The target is nicotinamidase, with the sequence: MRALVVVDYQNDFVDGSLGGPDAVAIEGAVCARMSEYLGAGDAVFVTMDTHGPDYPDTREGVMLPVSHCVRGTDGWMLHGRVGEIASRGGCTVIEKNTFGCSLLLRELAPFDSIELCGVATNVCVLANAVIARTANPQARIVVRRDCVASYDRDLGEKALDVMASLQVEVL

The starting design is an 83-residue minibinder: SELRARVDRRLAQVVEASRGKGTLQELQARLQAALKELKAEAKEEYADDPEEGVSASSLNAELNGKVRDRLIEVAAERRRAEQ

Here is the predicted structure of the unmutated complex.
Amino acid sequence: MRALVVVDYQNDFVDGSLGGPDAVAIEGAVCARMSEYLGAGDAVFVTMDTHGPDYPDTREGVMLPVSHCVRGTDGWMLHGRVGEIASRGGCTVIEKNTFGCSLLLRELAPFDSIELCGVATNVCVLANAVIARTANPQARIVVRRDCVASYDRDLGEKALDVMASLQVEVL
Amino acid sequence: SELRARVDRRLAQVVEASRGKGTLQELQARLQAALKELKAEAKEEYADDPEEGVSASSLNAELNGKVRDRLIEVAAERRRAEQ
């Protein structure tokens, strides 16, 4: 019983308002992981950061004043081939309005092998790695370096070290 | 490159013209509009630069990052001024 979690691979986080070249570069690797899990009949969860037009008035919006992933906008849509794969079915798409996806606490509990990919390494990927560890203390949890990205490379590397300290296998 | 310098200059002009005025959301919209205009001009003047080995998508992400950085900087300046 394996689960893949594809974290927030949306236009605004890839080549939009909070994007960067490294997020663009991992698309192929992320797609390969999605195809492998779907082909094996394993679970694939896809999270989507989702805000309303009131984002600037939220706590997050005050601290990070870059509006992004507003529902219904192009920036909110899943990016490129990841979006194409997700649209074909077989994925469980979950919207969230903050870094961690609280529903994953329940959804990931049955899986003894969990892999995370997507963006950003030091924000939403880290947050959901903590959630995965919390959901199942017995699970093998994997993050592949070539399947995560951050526009802050140094903080991305530090986040991988922090994940390793939670017994996440960083490959 | 010349495009990156043009973008930096235009975004700086938008930030300066907006100093002490309006919301950060309005500034974001103005910065994004300015960048969109420059990208349209560059499409007519420049193709992908084969010497750089950088795709149009990667360049686009880099230029959008400049808007983000300006907004974060302006927000930090405003928070300091409010103290």
């Amino acid at each position: 019983m394996r689960a893949l979690v594809v974290v927030d691979y949306q236009n605004d986080f890839v080549d939009g308002s909070l994007g960067g070249p490294d997020a663009v570069a991992i698309e192929g690797a992320v797609c390969a992981r999605m195809s492998e899990y779907l082909g094996a009949g394993d679970a694939v969860f896809v999270t989507m950061d989702t805000h309303g037009p009131d984002y600037p008035d939220t706590r997050e919006g005050v601290m990070l004043p870059v509006s992004h992933c507003v529902r219904g906008t192009d920036g909110w849509m899943l990016h490129g081939r990841v979006g194409e794969i997700a649209s074909r079915g077989g994925c469980t798409v979950i919207e969230k309005n903050t870094f961690g996806c609280s529903l994953l606490l329940r959804e990931l509990a049955p899986f003894d092998s969990i892999e995370l990919c997507g963006v950003a390494t030091n924000v939403c990927v880290l947050a959901n790695a903590v959630i995965a560890r919390t959901a199942n203390p017995q699970a093998r949890i994997v993050v592949r370096r070539d399947c995560v990205a951050s526009y802050d490379r140094d903080l991305g590397e530090k986040a991988l070290d922090v994940m390793a300290s939670l017994q996440v296998e960083v490959l | 490159s010349e495009l990156r310098a043009r973008v930096d200059r235009r975004l700086a002009q938008v930030v300066e013209a907006s100093r002490g005025k309006g919301t950060l959301q309005e500034l974001q919209a103005r910065l994004q509009a300015a960048l969109k205009e420059l990208k349209a001009e560059a499409k007519e003047e420049y193709a992908d630069d084969p010497e750089e080995g950088v795709s149009a998508s990667s360049l686009n992400a880099e230029l959008n990052g400049k808007v983000r950085d300006r907004l974060i900087e302006v927000a930090a300046e405003r928070r300091r001024a409010e103290q």

Every structure and every effect on binding described here comes from computation, not from experiment.

The first mutant pairs the binder swaps A61G and I72F, and is likely a large setback. In the starting design, A61 on helix 3 rests against target D15, G20 and P21, while I72 meets target L64. The mutant cannot be placed reliably on the target. Glycine may destabilize the helix and phenylalanine may crowd the interface, but their effects cannot be separated here.

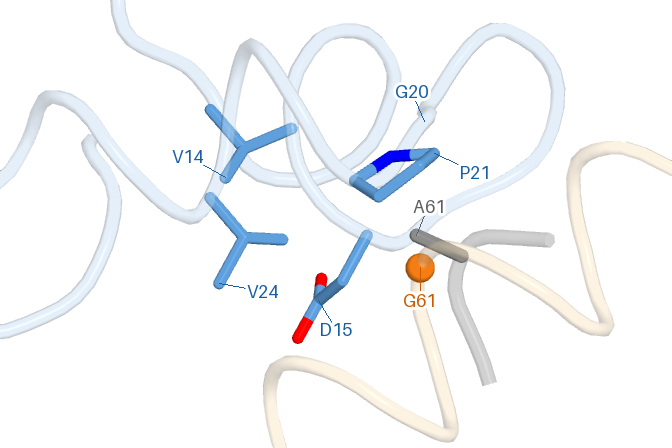
Binder swap A61G beside target D15, G20 and P21, with the old side chain in gray, the new one in orange and target residues in blue. Dashes in these pictures mark polar contacts in a single prediction; a bond that most other predictions lack is treated as absent in the text.

In terms of predicted binding, A61V is an improvement over the starting design. Valine keeps alanine's contacts with target D15 and G20, though not P21. Binder S57 now lies against target D15 and V24, and binder N60 gains a hydrogen bond to D15, while binder R68 and I72 lose target Y151 and L64, respectively. The slightly larger nonpolar side chain may seat the helix better around D15. A61V is carried forward.

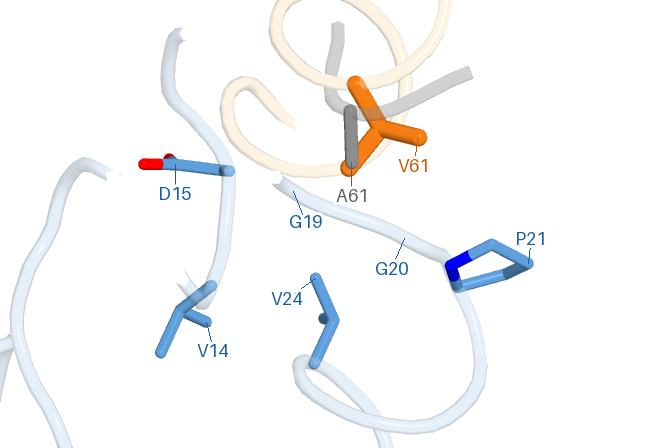
Binder swap A61V with target D15, G20, P21 and V24.

When Q28M and N60L are applied together, contact with the target should weaken sharply. Binder Q28, on helix 2, lies against target V66 and S67 and hydrogen-bonds to the S67 backbone, while N60 bonds to target D15. Neither nonpolar replacement can make these side-chain bonds, which may be why no dependable complex emerges. Either swap could be responsible.

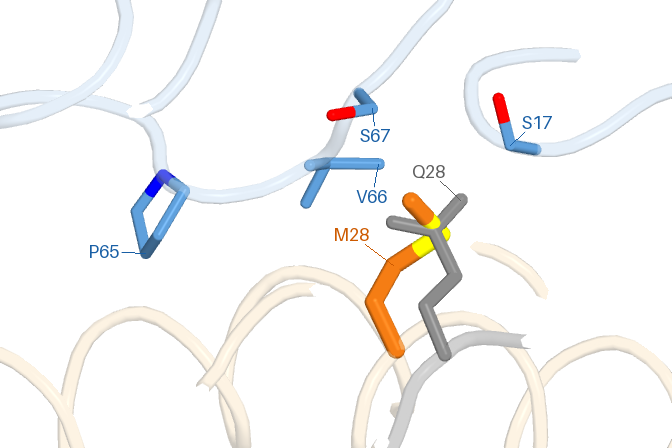
Binder swap Q28M near target P65, V66 and S67.

Carrying V61S, the binder is probably a much weaker binder than the best design so far. Valine sits against target D15 and G20, whereas the serine mutant has no well-defined position on the target. Serine is small, polar and less suited to a helix, so it plausibly cannot supply the nonpolar contact that alanine and valine provide.

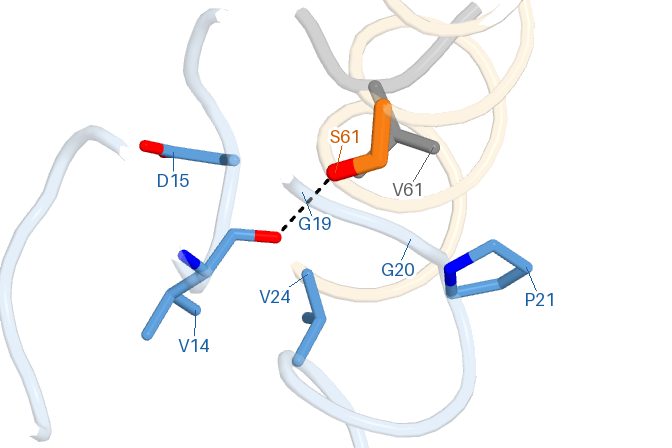
Binder swap V61S alongside target D15, G20 and P21.

Provided V74A is present, the binder's hold on the target is expected to stay about the same. Position 74 is on helix 3, but neither valine nor alanine makes lasting contact with the target, so trimming the side chain appears to cost the interface nothing. The best design so far keeps V74.

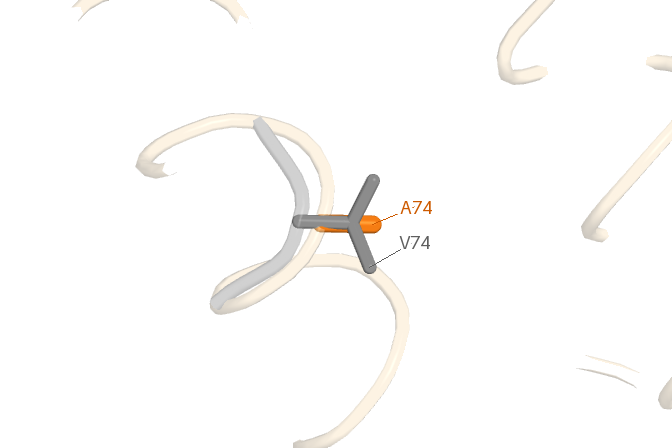
Binder swap V74A, with no target residue near enough to show.

If the binder takes on L24W, its engagement with the target will likely be preserved. L24, on helix 2, only grazes target P65, while tryptophan spreads across target Y55, P56, P65, V66 and S67. There is evidently room for a large ring, but the contacts do not explain why the wider footprint brings no gain. The swap is not kept.

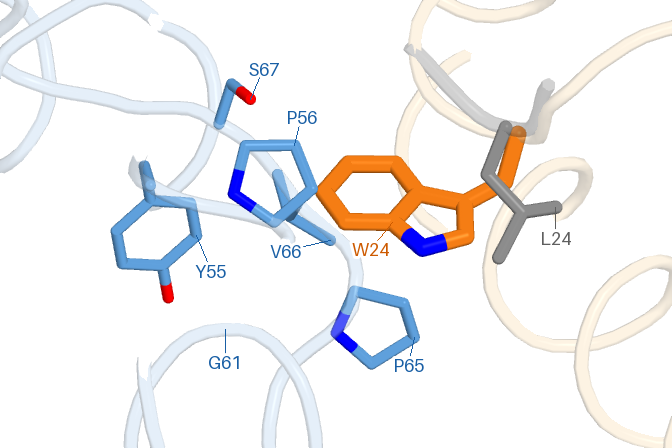
Binder swap L24W among target Y55, P56, P65, V66 and S67.

N64S is likely a major setback. Binder N64, on helix 3, hydrogen-bonds to the backbone of target D15 and rests on target G16. With serine, the binder's placement becomes uncertain. Serine can also form hydrogen bonds, but it is shorter than asparagine and may be unable to reach the target backbone.

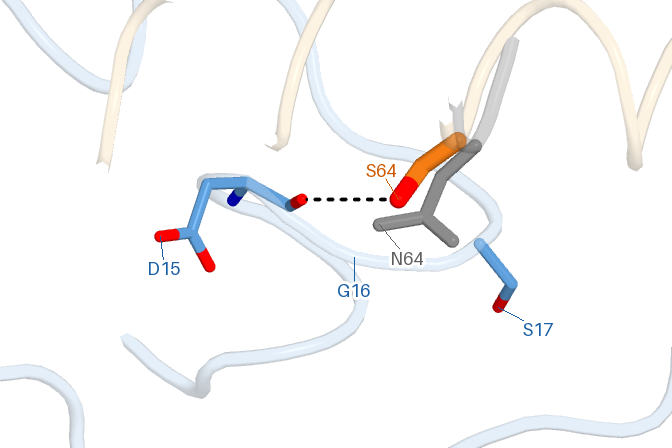
Binder swap N64S next to target D15, G16 and S17.

For modelled binding, L71F is neither a gain nor a loss relative to the best design so far. Leucine at this helix 3 position contacts target V66, and phenylalanine adds P65. However, binder A75 loses P65, and binder R68 loses both its contact with target L18 and its hydrogen bond to the G19 backbone. These changes may cancel out, and L71 stays.

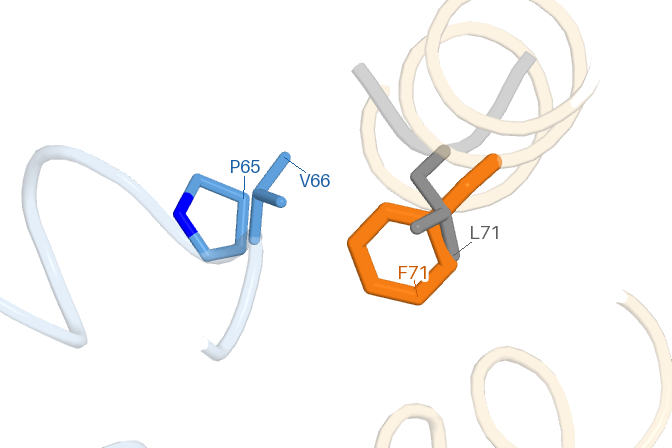
Binder swap L71F with target P65 and V66.

When N60E is applied, contact with the target should weaken greatly. Asparagine hydrogen-bonds to target D15, whereas glutamate finds no stable partner. Binder S57 also loses its bond to D15 and its contacts with D15 and V24. Binder V61, R68 and I72 pick up target P21, Y151 and L64, respectively, without making up the loss. Repulsion between glutamate and the negatively charged D15 may shift the helix.

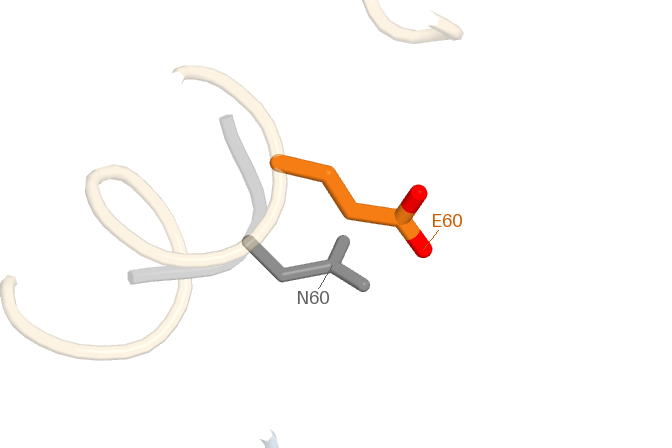
Binder swap N60E, with the earlier binder superimposed on the new pose and no target residue near enough to show.

Carrying L24K, the binder probably binds far more weakly than the best design so far. Leucine's light touch on target P65 disappears, and lysine forms no persistent contact in its place. So small a loss hardly explains the outcome. Since tryptophan is tolerated here, the cost may lie in bringing a charge close to a largely nonpolar patch.

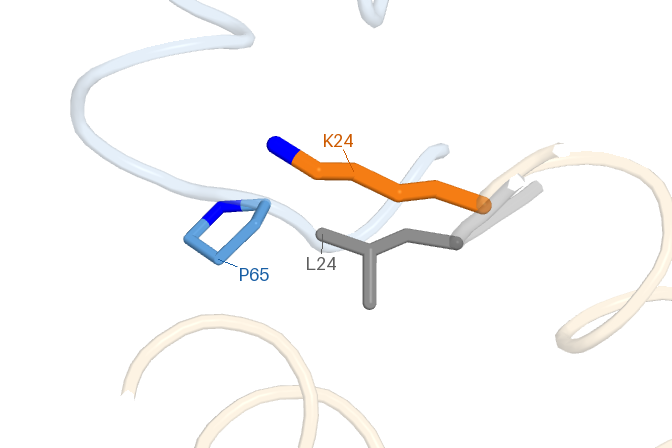
Binder swap L24K near target P65.

With R68I present, the binder's hold on the target is predicted to loosen markedly. Binder R68, on helix 3, hydrogen-bonds to the backbone of target S17 and G19 and lies along L18. The mutant yields no trustworthy bound arrangement. Isoleucine has neither arginine's reach nor its hydrogen-bond donors, which seem well matched to the exposed backbone of this target loop.

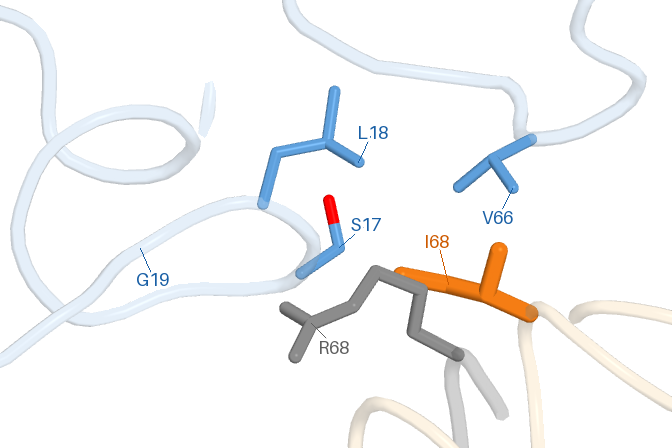
Binder swap R68I beside target S17, L18, G19 and V66.

If the binder takes on A47G and S58M, its engagement with the target will likely be enhanced. Position 47, in a binder loop, has no regular target contact before or after. S58 on helix 3 has none either, but methionine reaches target P21 and V24. This new nonpolar contact is a plausible source of the gain, although neither swap is tested alone. Both are carried forward with A61V.

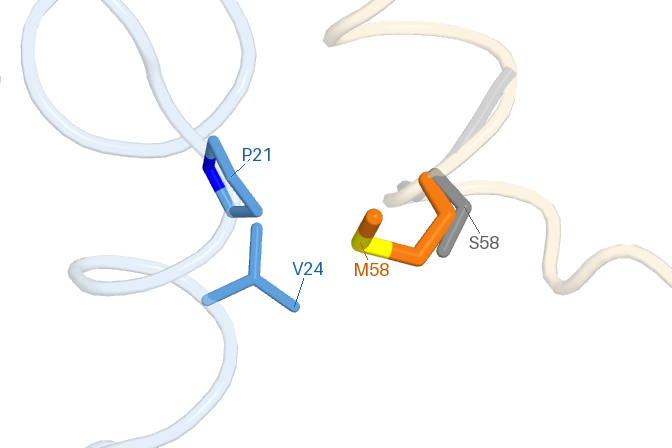
Binder swap S58M with target P21 and V24.

R68M is likely a severe setback. Arginine's hydrogen bonds to the backbone of target S17 and G19 vanish, along with its contact with L18, and methionine leans on target V66 instead. Methionine is long and flexible, so the result suggests that reach is not enough without a polar tip.

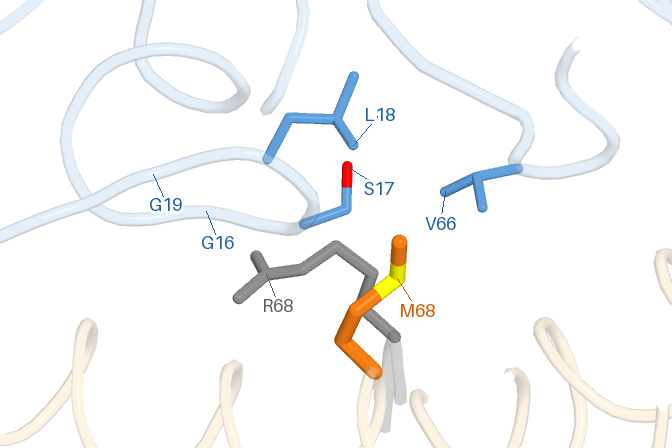
Binder swap R68M near target S17, L18, G19 and V66.

In terms of computed binding, M58E combined with V61A is a long step backward from the best design so far. M58 covers target P21 and V24, and V61 meets target D15 and G20, but the double mutant settles into no clear binding mode. It reverses an earlier favorable swap and puts a charge where methionine meets nonpolar side chains, and both changes may contribute.

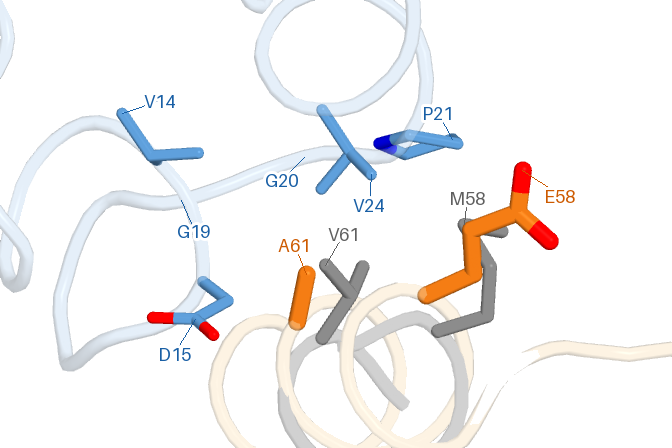
Binder swaps M58E and V61A with target D15, G20, P21 and V24.

When I72L is applied, contact with the target should strengthen. Isoleucine at this helix 3 position only brushes target V66, whereas leucine settles against both P65 and V66. The side chains are the same size, but leucine branches farther from the backbone, which may fit this loop better and generally suits a helix. I72L joins the best design so far.

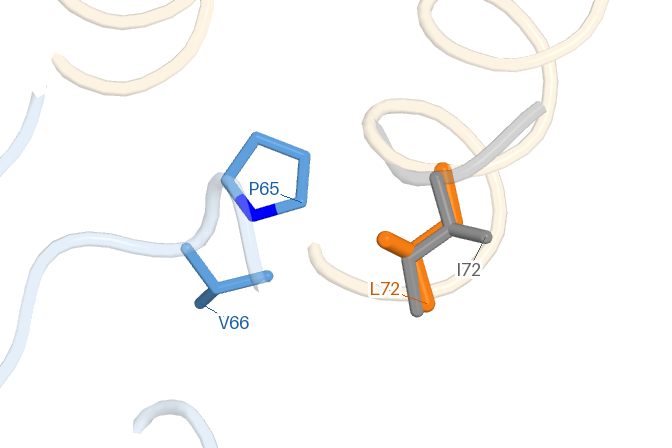
Binder swap I72L beside target P65 and V66.

Carrying V61M, the binder is probably a far weaker binder than the best design so far. Methionine retains target D15 and G20 and extends to P21 and V24, and its backbone hydrogen-bonds to that of D15. Binder S57, however, loses its own bond to D15. The longer side chain may disturb a close fit, so added contacts need not mean a better interface.

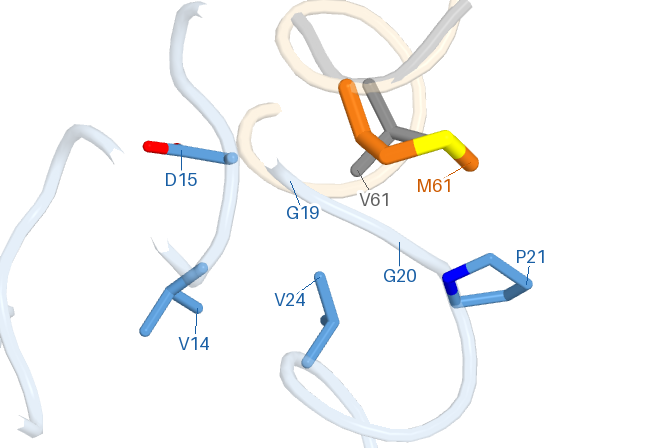
Binder swap V61M among target D15, G20, P21 and V24.

Provided R68I is present, now alongside G47, M58 and L72, the binder's hold is expected to loosen. Arginine here bonds to the backbone of target S17. Isoleucine touches S17 and V66 without that bond, and binder L72 loses target P65 and V66. The penalty is milder than before, perhaps because arginine is less engaged in this design.

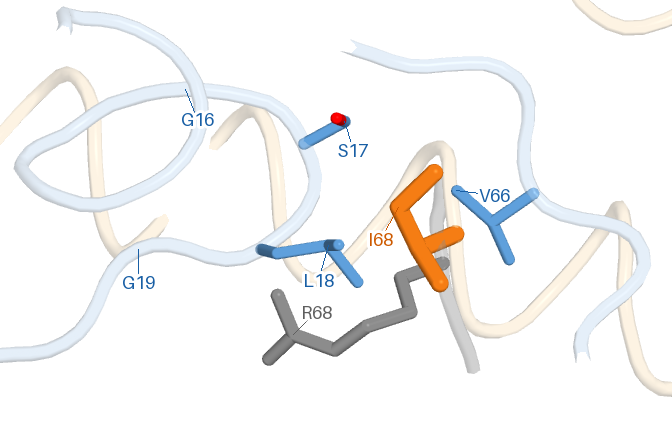
Binder swap R68I with target G16, S17, L18, G19 and V66.

If the binder takes on L71V, its engagement with the target will likely be unchanged. Leucine rests on target V66, while the shorter valine only skims P65 and V66. Binder R68 regains target L18, which may offset the lighter contact. The swap is not adopted.

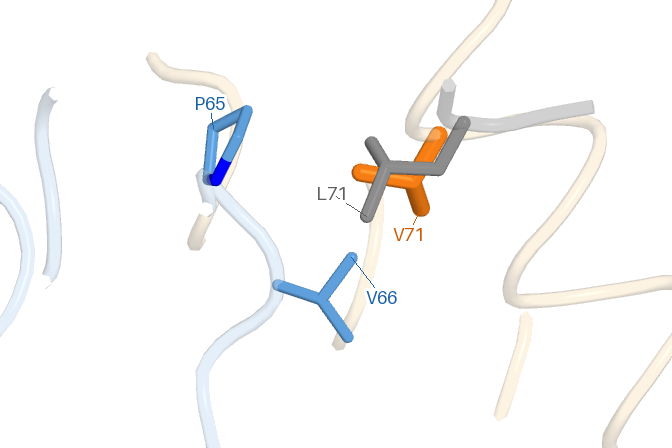
Binder swap L71V next to target P65 and V66.

The best design overall carries A47G, S58M, A61V and I72L. Its interface is modelled with confidence, and it is predicted to bind far better than the starting design. Its sequence is: SELRARVDRRLAQVVEASRGKGTLQELQARLQAALKELKAEAKEEYGDDPEEGVSASMLNVELNGKVRDRLLEVAAERRRAEQ

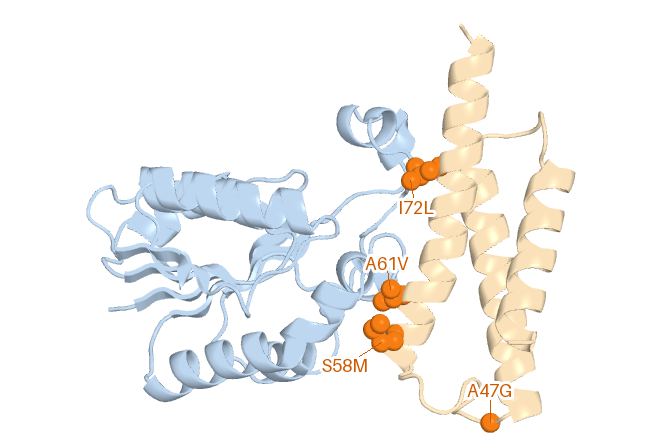
The whole final complex, with the target in pale blue, the binder in pale orange and the side chains that differ from the start as orange spheres.

The predictions favor a binder that meets target D15 and the adjoining loop with hydrogen-bonding side chains. On binder helix 3, S57 and N60 bond to D15, N64 to its backbone, and R68 to the backbone of target S17. An acidic residue at 60, a shorter one at 64 and a nonpolar one at 68 are all disfavored. Binder position 61, against target D15 and G20, appears to need a compact nonpolar side chain: valine does better than alanine, and much better than serine or methionine.

Around these bonds, the predictions favor nonpolar contact, with binder M58 on target P21 and V24, and binder L72 on target P65 and V66. Binder position 71 accepts leucine, valine or phenylalanine about equally. On helix 2, position 24 tolerates leucine or tryptophan but not lysine, while Q25 and Q28 hydrogen-bond to the backbone of target P53 and S67, respectively. Both glutamines are reasonable to keep, although Q25 is never varied and Q28 changes only as part of a pair. Extra bulk that comes at the cost of the hydrogen bonds around target D15 is best avoided.